# Mutational analysis of a minibinder against a Companilactobacillus PRD domain-containing protein

A protein surface that mixes greasy side chains with charged and polar ones poses a chemical problem: a partner must cover the former without stranding the latter away from water. Here that surface belongs to a PRD domain-containing protein from Companilactobacillus, and the partner is a 65-residue helical minibinder. All structures and binding effects below are predicted by computation; none is measured.

Target sequence: MQNKWDIPEISKIIKESKYPKGTLDILKYTLGEMHKRGIILTELQLTVLTNHLAEMVMRSRDNNPLDPVDEALFNGVSDKSLDLAKNITERIGNLAPSEPLVLSIHFENAIENN

Starting binder: MSRSELLRQLRIQYRSFIKFFKRRASRKNAKSLRALEKYFTSQTERLFRRLSRREEEEEEEEEEE

Predicted structure:
């Protein structure tokens, strides 16, 4: 079975985002990369992730970088989650170094899906 | 699932993120922790407002077949 992202809440986030096409494109990319790595999110987690991705695209295109964070707060995030987050952050481009750290929490949260 | 239940679960989800950071916080990174809490809280509030307008959007988003 394939992951489904046609949930109405997700569609609403994309359509109402400042950059709908960019957000949809990165969501599709992210879903593919998640599948390659065996990372599966619930519908709720995917909804939350989509909103975060929309905001990342906005920060990138508006040149409004995320504030720095202390890396120590992210100790314990798996290499799998962080590597995926770095990949996605690089794909979007023009994002602050804090972005992959913050994004990684969304993937790390998937470990709690039981 | 009802709209109210979905929005309540969104709040629980964001608090799960905050728990992760609180277990790793120290006085040395209190400022960064506070900034992250504000960030996720604001993000959750924006999403909550968007989804709270479902009634209007639901009628408009229905795909025609």
């Amino acid at each position: 079975m394939q992951n489904k992202w046609d949930i109405p809440e997700i569609s609403k986030i994309i359509k109402e985002s400042k950059y709908p096409k960019g957000t949809l494109d990165i969501l599709k990319y992210t879903l593919g990369e998640m599948h390659k790595r065996g990372i599966i999110l619930t519908e709720l987690q995917l909804t939350v992730l989509t909103n975060h991705l929309a905001e990342m695209v906005m920060r990138s295109r508006d040149n409004n970088p995320l504030d720095p964070v202390d890396e120590a707060l992210f100790n314990g995030v798996s290499d799998k989650s962080l590597d995926l987050a770095k990949n996605i952050t690089e794909r979007i481009g023009n994002l602050a170094p804090s972005e992959p750290l913050v994004l990684s929490i969304h993937f790390e949260n998937a470990i709690e899906n039981n | 699932m009802s709209r109210s239940e979905l929005l309540r679960q969104l709040r629980i989800q964001y608090r799960s993120f905050i728990k992760f950071f609180k277990r790793r916080a120290s006085r040395k990174n209190a400022k960064s922790l506070r900034a992250l809490e504000k960030y996720f809280t604001s993000q959750t509030e924006r999403l909550f407002r968007r989804l709270s307008r479902r009634e209007e959007e639901e009628e408009e988003e229905e795909e025609e077949e």

Each round mutates the binder and is compared with the working design, the best one so far.

## Round 1

L10K, F21E, L36N and E61D are made together. Leu10 touches target Leu44, Phe21 meets target Leu73, Phe74 and Ile105, and Leu36 meets target Val69 and Phe74; Glu61 has no lasting partner.

Carrying these mutations, the binder is predicted to bind far worse and cannot be placed reliably. Polar groups facing hydrophobic residues probably pay heavily for shedding water, though no single mutation is isolated.

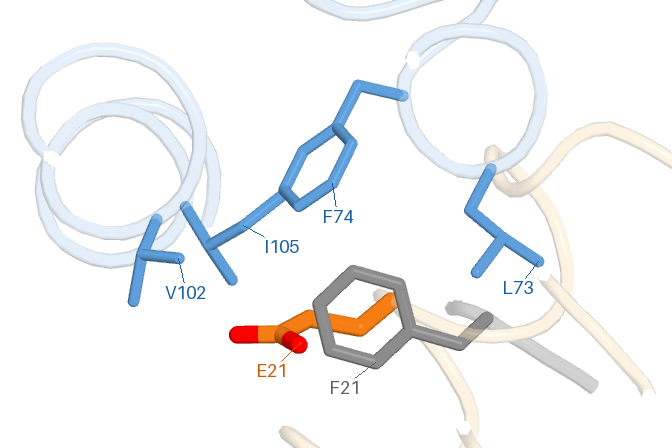
F21E, overlaid on the earlier pose, near target Leu73, Phe74, Val102 and Ile105, with the old side chain gray, the new one orange and target residues blue. Throughout, dashed lines are the polar contacts of just the one model drawn; the text goes by what most predictions agree on, which may be fewer bonds.

## Round 2

The mutations are Q9Y, F20V and K28F. Gln9 rests against target Leu44, Phe20 covers target Val77 and Ile105, and Lys28 grazes target Asp70.

The set is likely to be highly detrimental to binding. No dependable pose emerges. Valine may be too short at position 20, but either new ring could also be responsible.

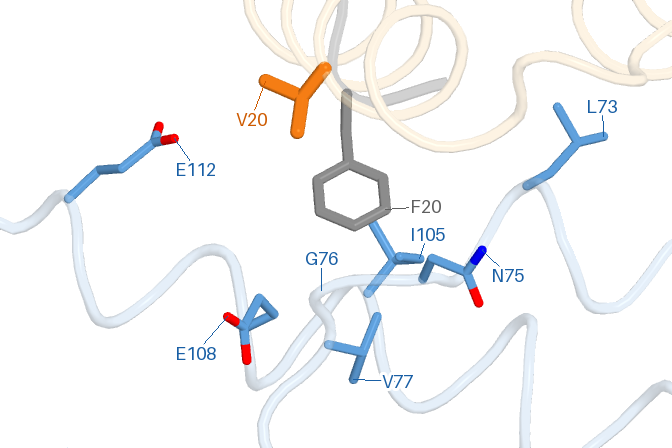
F20V, overlaid on the earlier pose, with target residues including Val77 and Ile105.

## Round 3

E61R reverses a charge in the binder's third helix, where Glu61 makes no persistent target contact.

In silico, E61R should not alter affinity. Arg61 also finds no partner, which probably explains the indifference. The starting design stays.

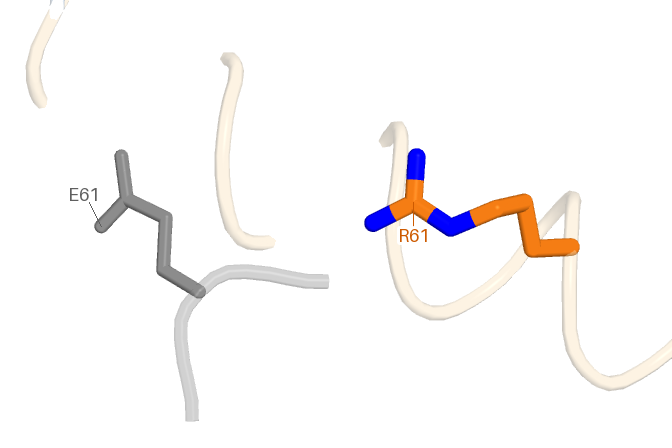
E61R, with the old binder overlaid on the new pose and no target residue near enough to draw.

## Round 4

F21M replaces the ring lying against target Leu73, Phe74 and Ile105.

The predicted outcome is a gain of affinity, and F21M enters the working design. Met21 keeps the same partners, and its flexible chain may fit them better than a rigid ring. Elsewhere, binder Leu51 reaches target Ile13, and binder Gln43 shifts a hydrogen bond from target His52 to Asn51.

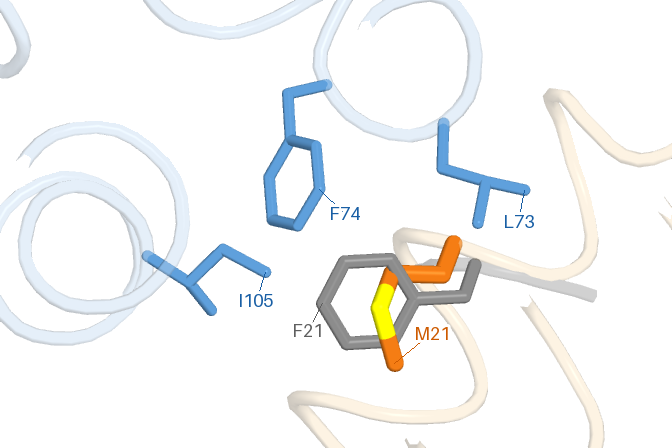
F21M beside target Leu73, Phe74 and Ile105.

## Round 5

R24Q, L33F, Q43A and R50K come together. Arg24 and Leu33 touch target Leu73, and Gln43 hydrogen-bonds to target Asn51 and Glu55. Arg50 contacts target Ile13 and forms a salt bridge with target Glu16.

Binding rises, per the model, and all four are carried forward. Gln24 and Phe33 still meet target Leu73, while Ala43 disengages. Lys50 keeps target Ile13 and trades the salt bridge for a hydrogen bond to target Asn51. The lost polar contacts appear expendable, but the source of the gain is unresolved.

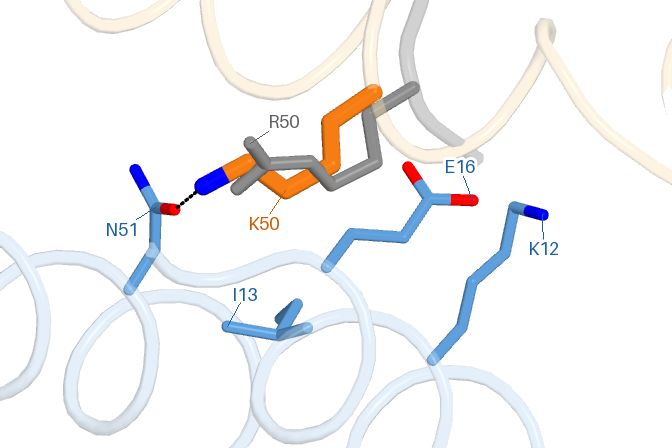
R50K near target Lys12, Ile13, Glu16 and Asn51.

## Round 6

The mutations are S16D, M21F and Y39I. Ser16 hydrogen-bonds to target Asn109, Met21 touches target Phe74 and Ile105, and Tyr39 touches target Leu66.

What they produce is much weaker predicted binding. Ile39 keeps its partner and Phe21 adds target Leu73, but Asp16 only brushes target Asn109. Binder Gln13 loses its bond to that asparagine, and binder Tyr14 and Phe17 leave target Val48. Disruption around the asparagine may compound the reversal of F21M.

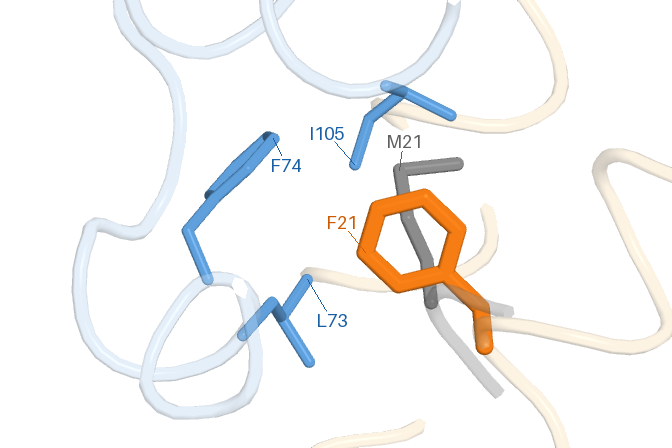
M21F beside target Leu73, Phe74 and Ile105.

## Round 7

K50Y replaces the lysine that touches target Ile13 and hydrogen-bonds to target Asn51.

Carrying K50Y, the binder is expected to bind worse than the working design. Tyr50 loses both interactions and merely skims target Lys12, Glu16 and Asn51. The bulky ring probably fits this spot poorly.

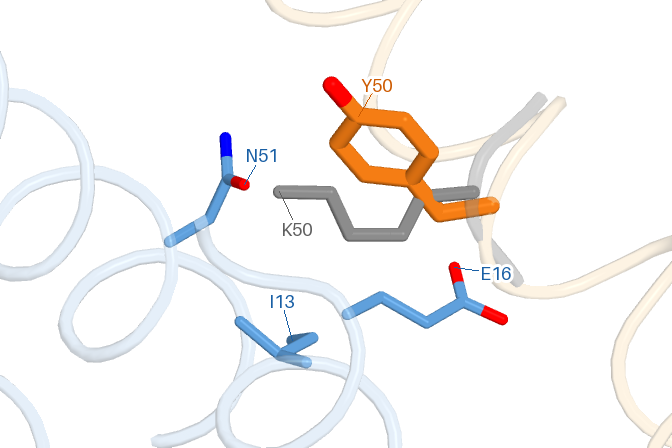
K50Y near target Ile13, Glu16 and Asn51.

## Round 8

Q24K adds a charge where Gln24 lies against target Leu73.

It is likely to be neutral for binding and is not kept. Lys24 retains that contact and adds target Asn75, while binder Lys50 slips off target Ile13. Either side chain can presumably offer its carbons to the leucine while keeping its tip in water.

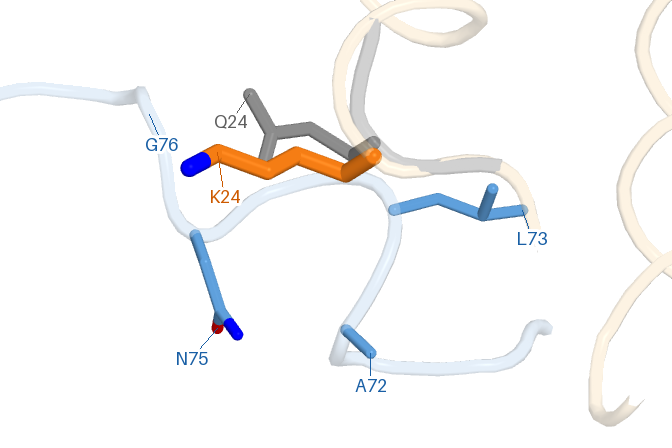
Q24K near target Ala72, Leu73, Asn75 and Gly76.

## Round 9

F17M, F20I and S26T are combined. Phe17 contacts target Val48, Ile105, His106 and Asn109; Phe20 contacts target Gly76, Val77, Ile105 and Glu108. Ser26 has no steady partner.

In silico, the combination should raise affinity, and it becomes the working design. Met17 gives up only target Val48, Ile20 lies along target Ile105, Glu108, Asn109 and Glu112, and Thr26 remains free. Binder Ser16 gains a hydrogen bond to target Asn113. Slimmer side chains may let the binder's first helix settle against this target helix, although their contributions cannot be separated.

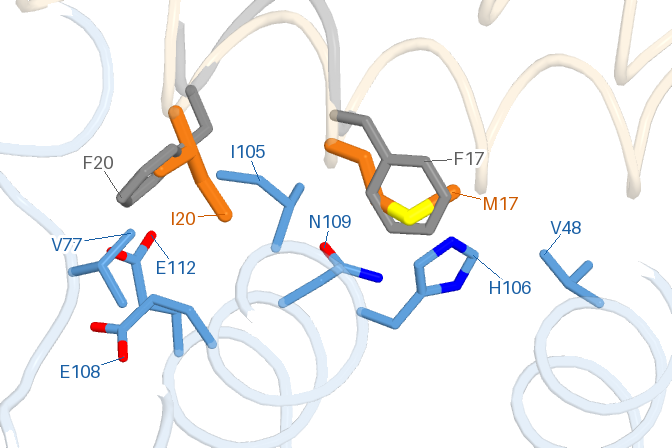
F20I and F17M with target residues including Ile105, His106, Asn109 and Glu112.

## Round 10

The mutations are Y14V, S16T, L36R and R53Q. Tyr14 touches target Val48, Ser16 hydrogen-bonds to target Asn109 and Asn113, and Leu36 meets target Val69 and Phe74. Arg53 has a backbone hydrogen bond with target Lys12.

The predicted outcome is a large loss of affinity, with no trustworthy pose. Arginine in the hydrophobic seat of Leu36 is a plausible cause, echoing the polar substitution there in round 1.

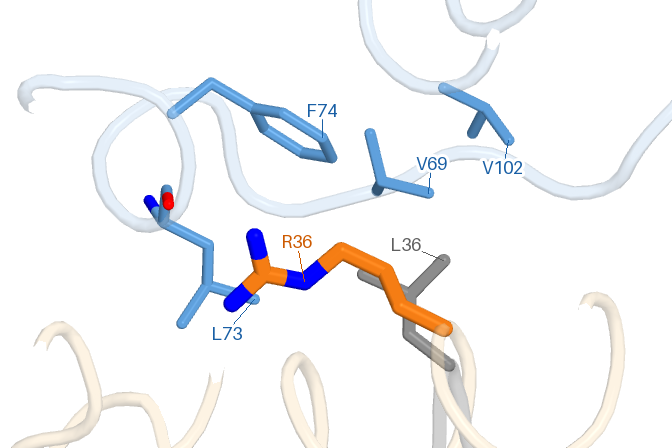
L36R, overlaid on the earlier pose, near target Val69, Leu73, Phe74 and Val102.

## Round 11

K50T shortens the side chain that meets target Ile13 and Asn51.

Binding holds steady, per the model, and lysine stays. Thr50 touches target Ile13 without the hydrogen bond. That bond therefore seems dispensable, pointing to poor fit as tyrosine's problem in round 7.

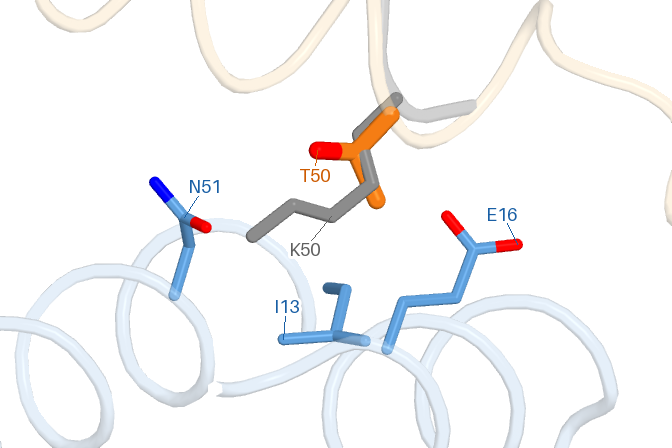
K50T near target Ile13, Glu16 and Asn51.

## Round 12

L10R, I20W and F40I are made together. Leu10 lightly contacts target Leu44 and Val48, Ile20 lies along the target helix bearing Ile105, and Phe40 covers target Val102 and Ile105.

What results is far weaker predicted binding and an uncertain pose. Tryptophan may crowd the interface, Ile40 may leave a gap, and Arg10 brings charge near hydrophobic residues; any could be responsible.

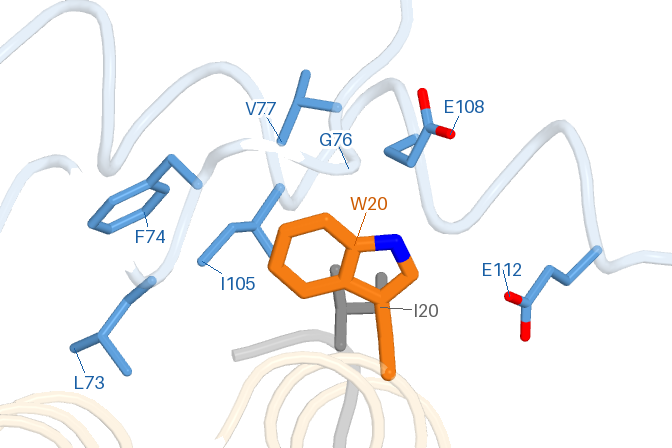
I20W with target residues including Val77, Ile105, Glu108 and Glu112.

## Round 13

The mutations are Q13H, Y14W, Q24S and R53K. Gln13 touches target Leu44 and hydrogen-bonds to target Asn109. Tyr14 meets target Val48, Gln24 meets target Leu73 and Asn75, and Arg53 bonds with target Lys12.

Carrying all four, the binder is predicted to bind like the working design, which stays. His13 moves to target Gln45 and Val48, Ser24 keeps target Leu73, and Trp14 and Lys53 disengage. The lost contacts may be minor, or offset by the new ones.

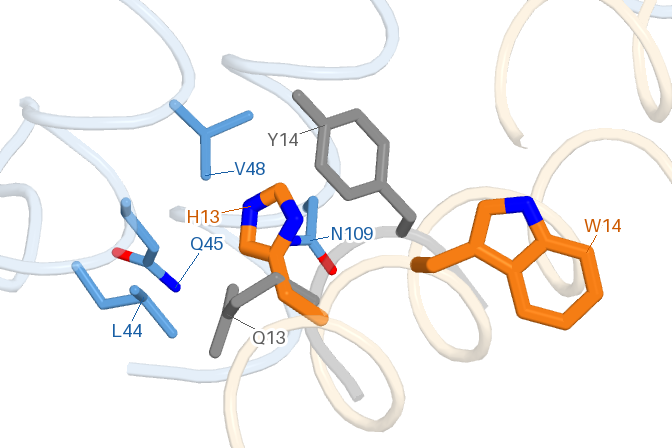
Q13H and Y14W near target Leu44, Gln45, Val48 and Asn109.

## Round 14

Q24K, A25D, L51Q and R53A are combined. Gln24 contacts target Leu73 and Asn75, Ala25 grazes target Leu73, Leu51 lies against target Glu9 and Ile13, and Arg53 bonds with target Lys12.

The set is likely to be strongly detrimental to binding, and the complex cannot be modelled with confidence. Since Q24K alone was neutral earlier, suspicion falls mainly on a new charge beside target Leu73 or lost hydrophobic cover for target Ile13.

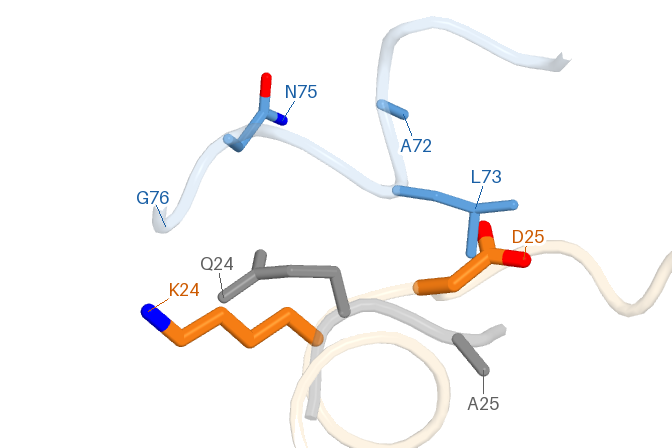
Q24K and A25D, overlaid on the earlier pose, near target Ala72, Leu73, Asn75 and Gly76.

## Round 15

Y14V, Q24E and R53M alter the residues contacting target Val48, Leu73 and Asn75, and Lys12, respectively.

In silico, they should not alter affinity, and none is kept. Glu24 retains both partners, while Val14 and Met53 have none. Position 24 appears to accept either charge, and Y14V alone is unlikely to explain round 10.

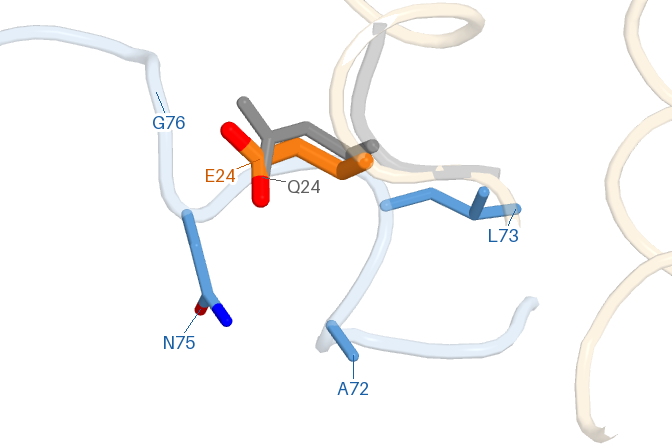
Q24E near target Ala72, Leu73, Asn75 and Gly76.

## Round 16

The mutations are Q13N, M21L, Q24R and K31A. Gln13 contacts target Leu44 and Asn109, Met21 target Phe74 and Ile105, and Gln24 target Leu73 and Asn75. Lys31 has no regular partner.

The predicted outcome is no change in affinity, so the working design stays. Asn13 preserves the hydrogen bond to target Asn109, Arg24 keeps target Leu73, and Ala31 remains free. Leu21 meets target Leu73, Phe74 and Ile105, suggesting that another nonaromatic hydrophobe can serve here.

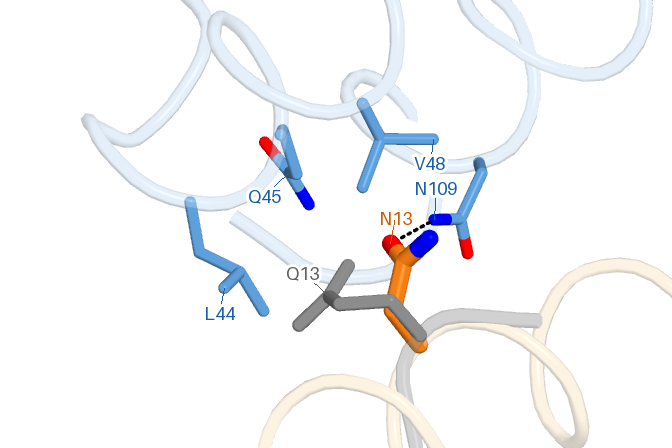
Q13N near target Leu44, Gln45, Val48 and Asn109.

## The final design and what the target wants

The best design is that of round 9, predicted to bind far better than the start. It carries F17M, F20I, F21M, R24Q, S26T, L33F, Q43A and R50K.

Final binder: MSRSELLRQLRIQYRSMIKIMKRQATRKNAKSFRALEKYFTSATERLFRKLSRREEEEEEEEEEE

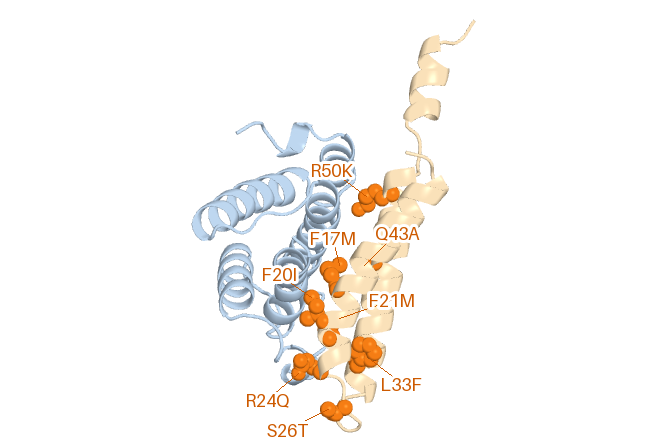
The final complex, target pale blue and binder pale orange, with side chains that differ from the start as orange spheres.

The predictions favor hydrophobic cover for target Val69, Leu73, Phe74, Val102 and Ile105. Binder Met17, Ile20 and Met21 supply medium-sized, nonaromatic side chains, alongside Phe33, Leu36 and Phe40; only F21M is shown to help on its own. Binder Leu47 and Leu51 cover a second patch around target Ile13.

Polar contacts border this core: binder Ser16 with target Asn109 and Asn113, binder Arg23 with target Glu112, and binder Arg46 with target Glu55. Binder positions 13, 14, 24, 53 and 61 appear permissive, and position 50 accepts lysine or threonine.

The predictions disfavor tyrosine at binder position 50. Less certainly, because these changes came in groups, they argue against charged or polar residues at 10, 21, 36 and 51, aspartate at 16 or 25, and valine or tryptophan at 20.